A nanobody against a Bacillota resolvase

The starting design is a nanobody of 112 residues, modelled against a resolvase protein from Bacillota, or possibly one domain of it. Every structure and every effect on binding described here comes from computation rather than experiment.

The target sequence is: MSSVKFGYMRVSTFDQNLDRQEQQLKEVGCEQIFYEKITGTKRDRPELNRMLEFLRPGDTVIVTDLTRLSCSTKDLLEITELIATKGAHLQSLKES

The starting nanobody is: EVQLVESGGGLVQAGGSLRLSCVASGIDISTSAMAWYRQPPGNERDWVATILRGTTRYADSVKGRFTVSRDNAKNTLYLQMNSLEPEDTATYYCWDNRNFIWGQGTLVTVSS

Co-folded model of the target and the binder:
């Protein structure tokens, strides 16, 4: 079966660039896009966790920039390691 | 045009069963991550189930009672709901994670 490119977006009530993030992720070929609404709780990311449950070896997770995954260096490293453990790849459009 | 239309909701007694349908038109859902969400009265929309590449995943609260499936020939997503409880009362929404489209919802009411 073919690998899947998963897009992940994180948005707040103040962020009016949702369509831009979505467009960027679609342009690089993301086939499924999961997004999180920021509600003030920094550790509650049910959509990220759900996306990670579907990862298979060879899949790719794409974000527009790494801050969409986490603002914490420790948390970002943990998420990156989990993605790698599942045999998947992480790509950031800004930091590539 | 492009839309997802849910049906099959209604009033059912606790312990009963319903099957929800979500018919897609204007798009092909066969390769999408398709999901069911539900919004209990006065609450946020909660995830129920997802199907992608033949793999299914369920919220803990419905695991073992609900089954998500899809019929690609009919371009239709299903949710079989068994052993319904009053806590399952909600408006149920179909979601296409590839095309970013919600359905309009179908109300399920489970009476005690």
């Amino acid at each position: 079966m073919s690998s899947v490119k998963f897009g992940y977006m994180r948005v707040s009530t103040f962020d009016q660039n949702l369509d831009r993030q979505e467009q960027q992720l679609k342009e690089v070929g993301c086939e499924q896009i999961f997004y999180e609404k920021i509600t003030g709780t920094k550790r509650d990311r049910p959509e990220l966790n759900r996306m990670l449950e579907f990862l298979r070896p060879g899949d790719t997770v794409i974000v527009t920039d790494l801050t969409r995954l986490s603002c914490s260096t420790k948390d970002l490293l943990e998420i990156t390691e989990l993605i790698a453990t599942k045999g998947a790849h992480l790509q950031s459009l800004k930091e590539s | 045009e492009v839309q997802l239309v849910e049906s099959g909701g209604g009033l059912v007694q606790a312990g009963g069963s319903l099957r929800l349908s979500c018919v897609a038109s204007g798009i092909d859902i066969s390769t999408s991550a398709m999901a069911w969400y539900r919004q209990p009265p006065g609450n946020e929309r909660d995830w129920v189930a997802t199907i992608l590449r033949g793999t299914t995943r369920y919220a803990d609260s419905v695991k073992g009672r609900f089954t998500v499936s899809r019929d690609n020939a009919k371009n239709t997503l299903y949710l079989q709901m068994n052993s319904l409880e009053p806590e399952d009362t909600a408006t149920y929404y179909c979601w296409d994670n590839r095309n970013f489209i919600w359905g309009q919802g179908t109300l399920v009411t489970v009476s005690s």

Residues are numbered sequentially along each chain, without an antibody numbering scheme. The nanobody lies across target strands and the helices and loops beside them. In CDR1, the backbones of T31 and A33 hydrogen-bond to target Q32. CDR2 gathers around target F54, and its R53 forms a salt bridge with target D59. CDR3 pairs backbone to backbone with target I33 and rests F100 on target M9, E22, I33 and Y35. From the framework, Y37 hydrogen-bonds to target E47 and W47 lies against target R50.

All mutations are in the nanobody. Each mutant is compared with the parent sequence, meaning the best design so far.

S32A+A33L comes out far behind in the prediction. In the parent sequence, S32 only grazes target Q32, while A33 both packs against it and hydrogen-bonds to it through the backbone. The mutant has no reliable placement on the target, so its contacts are unknown. Leucine may be too large for so close an approach, though the two mutations are not separated.

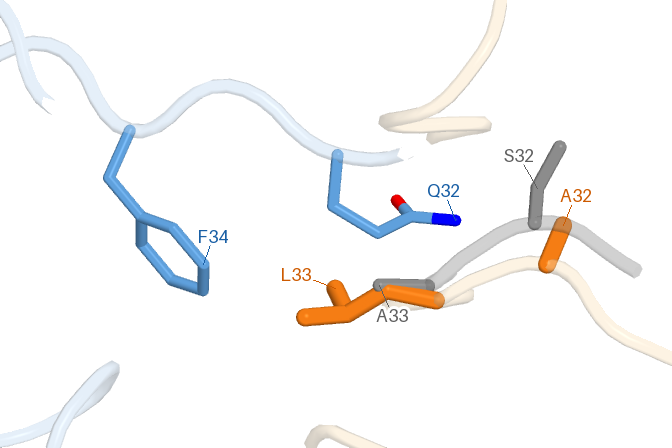
S32A+A33L near target Q32 and F34, with old side chains in gray, new ones in orange and target residues in blue. Only one of the repeated predictions is pictured each time, with dashes for its possible hydrogen bonds; the text follows the consensus of the predictions, so the two can differ.

N97F+R98Y comes out ahead in the prediction and becomes the parent sequence. F97 gives up one hydrogen bond that asparagine made to the backbone of target I33, but keeps the backbone pairing and the packing on target F34, now between two aromatic residues. Y98 still lies on target E31 and adds packing and a backbone hydrogen bond with target K26. Nearby, F100 trades target E22 for L18. Either new ring could account for the gain.

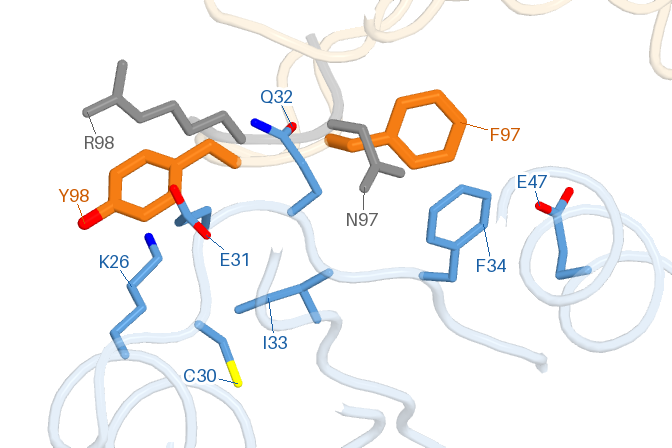
N97F+R98Y with target K26, E31, I33 and F34.

With R53F+T55I, the prediction falls far behind and no longer settles on a binding position. Besides its salt bridge to target D59, R53 packs on target V4 and R56 and hydrogen-bonds with F54 and R56, in each case through one partner's backbone. T55 touches target F54 and hydrogen-bonds to R56. Neither replacement side chain can form a hydrogen bond or salt bridge, which plausibly matters here.

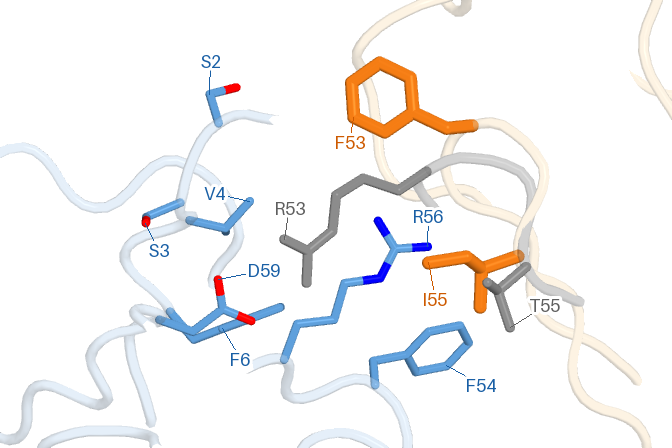
R53F+T55I laid onto the parent's pose, near target V4, F54, R56 and D59.

F100Y also comes out far behind in the prediction. The tyrosine keeps target M9, L18 and Y35 but exchanges I33 for E22, and nanobody Y98 stops packing on target K26. The added hydroxyl may be awkward in this largely nonpolar patch, disturbing the neighboring part of the loop.

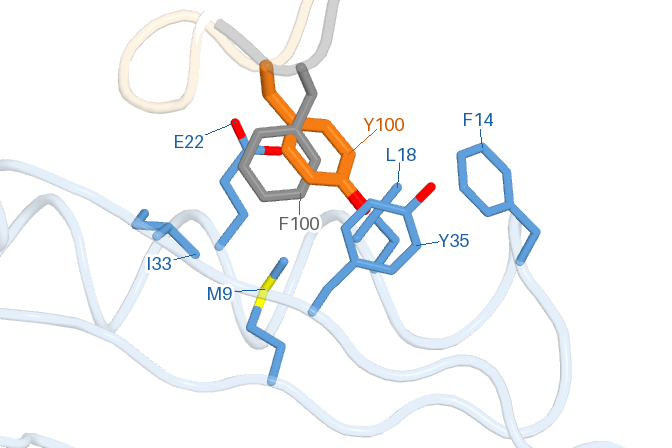
F100Y among target M9, L18, E22, I33 and Y35.

R53L+Y98R lands far behind in the prediction, without a dependable model of the complex. Leucine cannot pair with target D59, and the return to arginine at 98 removes the ring that lay on target K26. Because the starting design docks with R98, suspicion falls more on position 53.

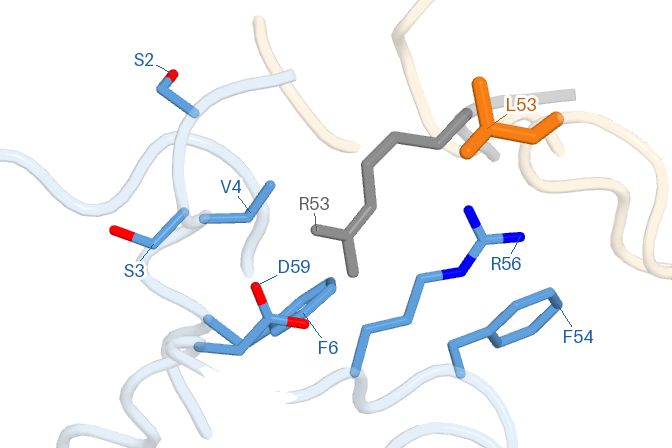
R53L near target V4, F54, R56 and D59.

For R53K the predicted result is again far behind, with the docking uncertain. Lysine keeps the positive charge, so charge alone appears insufficient. Arginine's longer reach and flat, multi-donor guanidinium group may be what lets it engage both target D59 and the backbone of target F54.

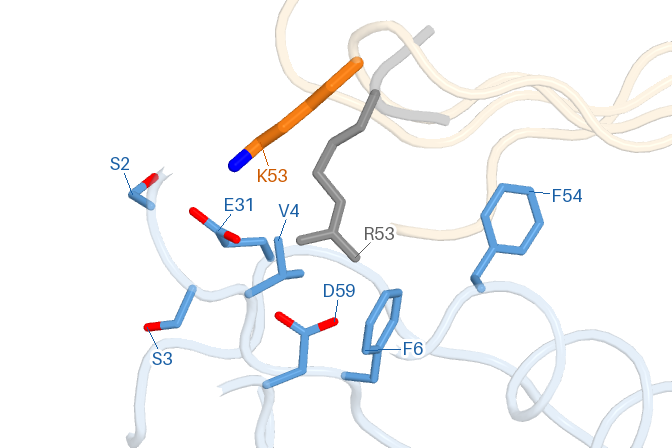
R53K near target V4, F54 and D59.

F97W puts the design far behind in the prediction, and no convincing complex emerges. F97 sits against target F34 just where its own backbone pairs with target I33. A larger double ring may not fit without prying that pairing apart.

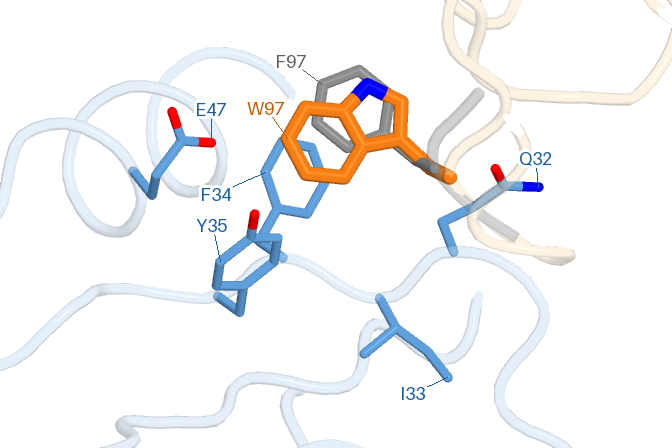
F97W beside target Q32, I33, F34 and Y35.

R53Y+F97I comes out far behind in the prediction and cannot be placed reliably. It removes the charge facing target D59 and replaces the ring on target F34 with a side chain that branches next to the backbone. This pair cannot show what isoleucine does alone.

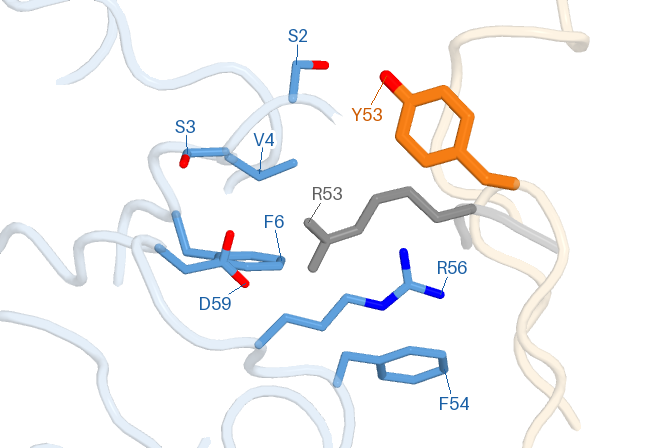
R53Y, from R53Y+F97I, laid onto the parent's pose near target F54, R56 and D59.

A33V falls far behind in the prediction, with no well-defined binding position. Valine adds only two methyl groups where alanine meets target Q32. Together with the earlier leucine mutant, this suggests there is little spare room.

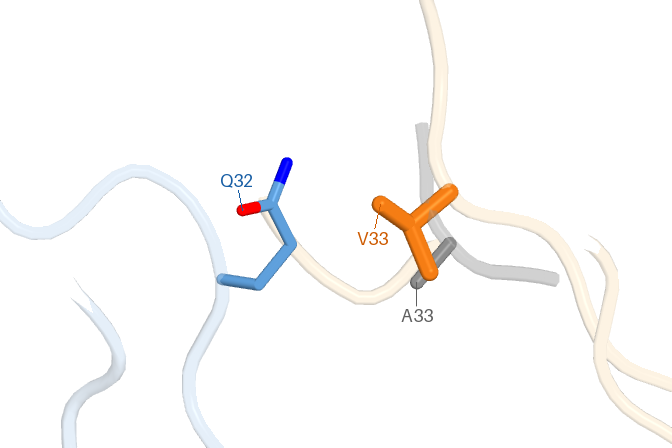
A33V beside target Q32.

The prediction places L52R+F100A far behind, leaving its contacts unresolved. L52 lies on target F6 and F54, an aromatic surface likely to suit leucine better than a charged group. Alanine at 100 is too short to cover much of the patch around target I33. Either mutation could be responsible.

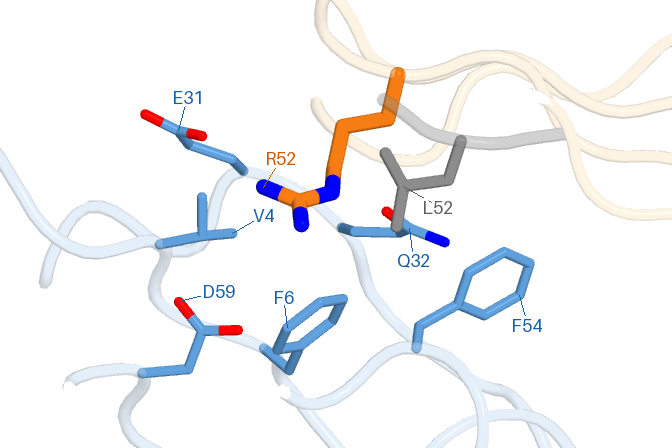
L52R near target F6, Q32 and F54.

T55N+N99T comes out far behind in the prediction, again without a trustworthy complex. Asparagine remains polar but lacks the branched shape that T55 presents to target F54 and R56. N99 makes only glancing contact with target K26. The old contacts do not clearly explain so large a loss.

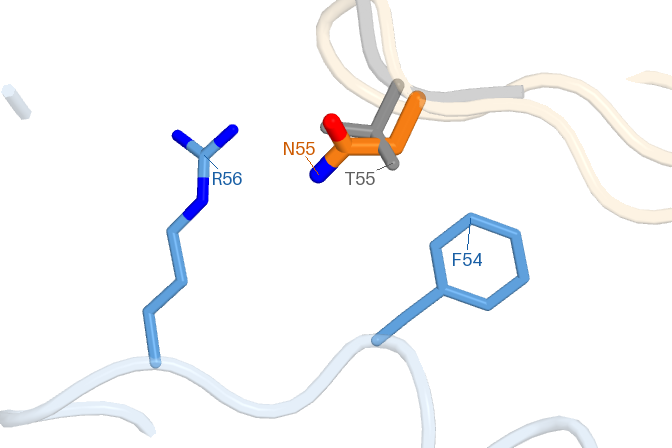
T55N beside target F54 and R56.

R53Y by itself ends up far behind in the prediction, with its placement in doubt. This mutation is therefore enough to account for the earlier R53Y+F97I result. A hydroxyl on a rigid ring apparently cannot replace arginine's interactions around target D59.

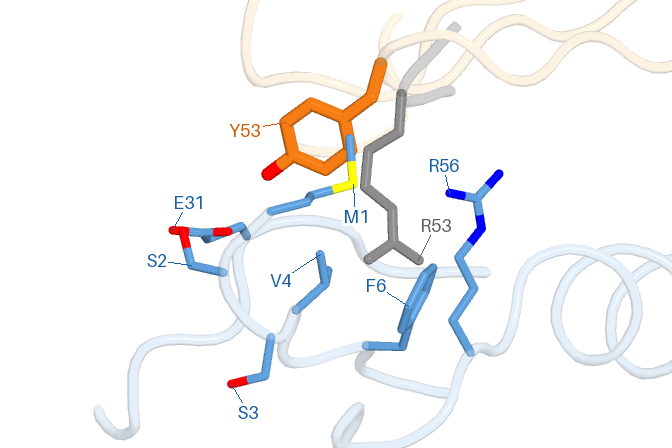
R53Y near target S2, V4, F6 and R56.

Y98K+F100D drops far behind in the prediction and finds no consistent fit. Lysine would bring a positive charge close to target K26, while aspartate would put a negative one on a nonpolar patch near target E22. Both are plausible costs.

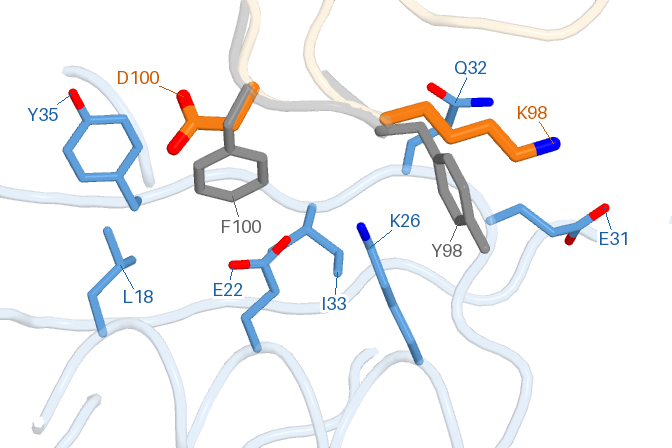
Y98K+F100D laid onto the parent's pose, near target E22, K26, E31 and I33.

L52W comes out far behind in the prediction, and its position on the target is uncertain. Tryptophan is hydrophobic like leucine, so the likelier problem is its bulk against target F6 and F54.

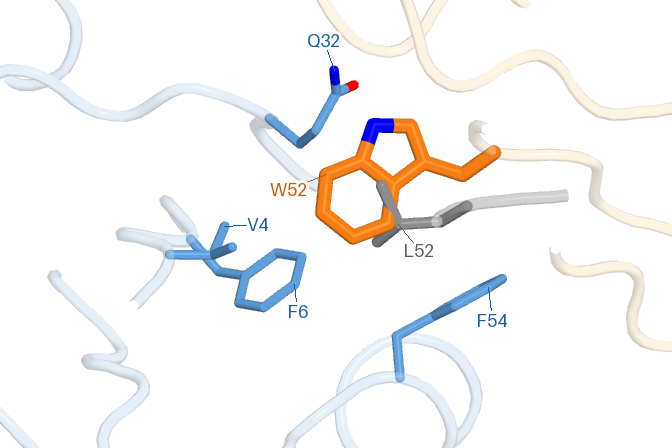
L52W near target V4, F6, Q32 and F54.

F97Y+F100Y comes out behind in the prediction. Y97 keeps the backbone pairing with target I33 and the packing on F34. Y100 touches target M9, E22 and Y35 but loses L18 and I33. The setback is smaller than with F100Y alone, so Y97 seems to soften it, although the contacts do not show how.

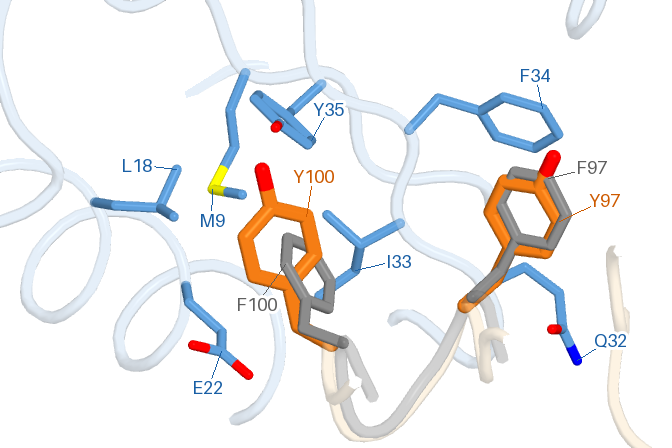
F97Y+F100Y with target M9, E22, I33, F34 and Y35.

Y98F+N99P leaves the design far behind in the prediction, with no credible docking. Phenylalanine removes only a hydroxyl from the ring on target K26 and E31. Proline restricts the backbone right beside the hydrogen bond from nanobody Y98 to target K26, making it the likelier cause, though it is not tested alone.

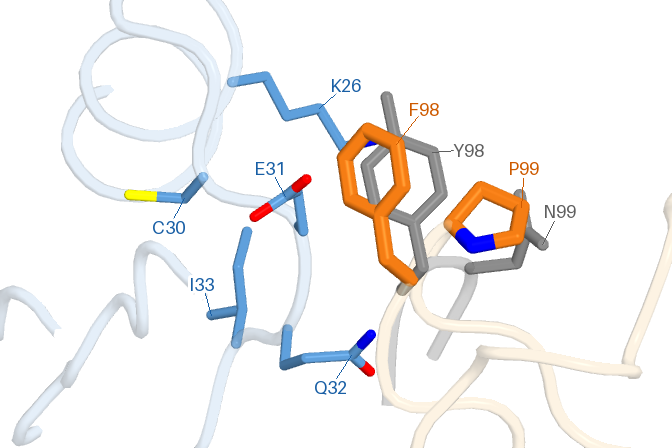
Y98F+N99P near target K26, E31 and I33.

R57L comes out ahead in the prediction and is carried forward as the parent sequence. Arginine touched only target F54, whereas leucine packs on R50, E53 and F54, all in one target helix. Charged residues have nonpolar stems, and leucine probably benefits from covering them while removing a positive charge near target R50. The gain comes even though nanobody T55 loses its hydrogen bond to target R56 and F100 loses contact with target L18.

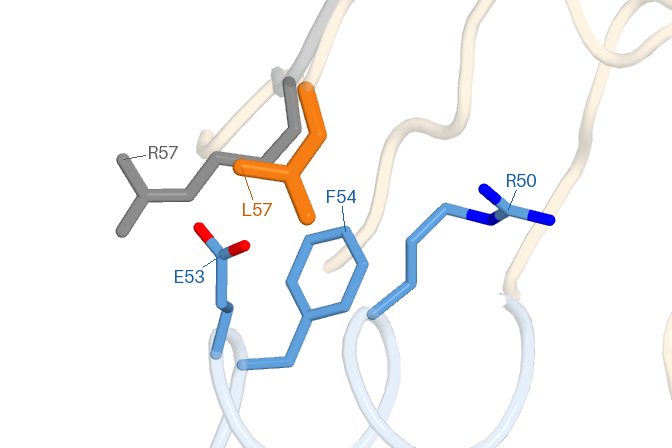
R57L against target R50, E53 and F54.

N99V+F100L moves ahead in the prediction and becomes the parent sequence. V99 only brushes target E22 and K26. L100 keeps target I33, gains E22 and lets go of M9 and Y35. The contacts do not readily explain the improvement. A smaller hydrophobic residue may seat the loop better, or valine may favor its shape, and the two effects cannot be separated.

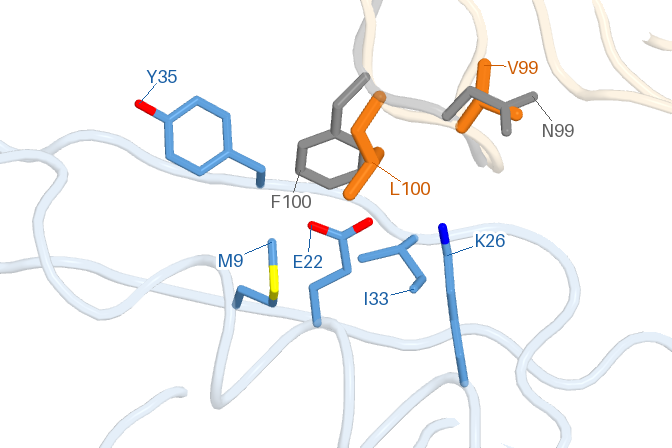
N99V+F100L with target M9, E22, K26, I33 and Y35.

The best design overall carries N97F+R98Y, R57L and N99V+F100L. It comes out far ahead of the starting design in the prediction, and its interface is modelled with confidence.

Its sequence is: EVQLVESGGGLVQAGGSLRLSCVASGIDISTSAMAWYRQPPGNERDWVATILRGTTLYADSVKGRFTVSRDNAKNTLYLQMNSLEPEDTATYYCWDFYVLIWGQGTLVTVSS

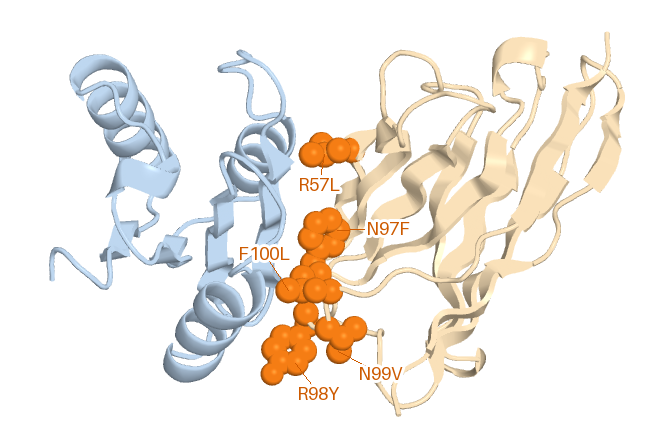
The whole final complex, with the target in pale blue, the nanobody in pale orange and side chains that differ from the start as orange spheres.

Against this target, the predictions favor a binder that holds the exposed strand around target Q32, I33 and F34 and covers target F54. In CDR1 and CDR2, that means a small alanine at 33 against target Q32, leucine at 52 on target F6 and F54, and leucine at 57 along the target helix. Arginine at 53, facing target D59, is preferred over every replacement tried, including lysine. Threonine stays at 55, though it was changed only alongside other positions.

In CDR3, the predictions favor intact backbone pairing with target I33, phenylalanine at 97 on target F34 and tyrosine at 98 on target K26 and E31. Valine at 99 goes with leucine at 100, which offers a nonpolar side chain to target I33. They disfavor extra bulk at 33, tryptophan at 52 or 97, and tyrosine at 100. On the weaker evidence of paired mutations, they also disfavor proline at 99 and charged side chains at 52, 98 and 100.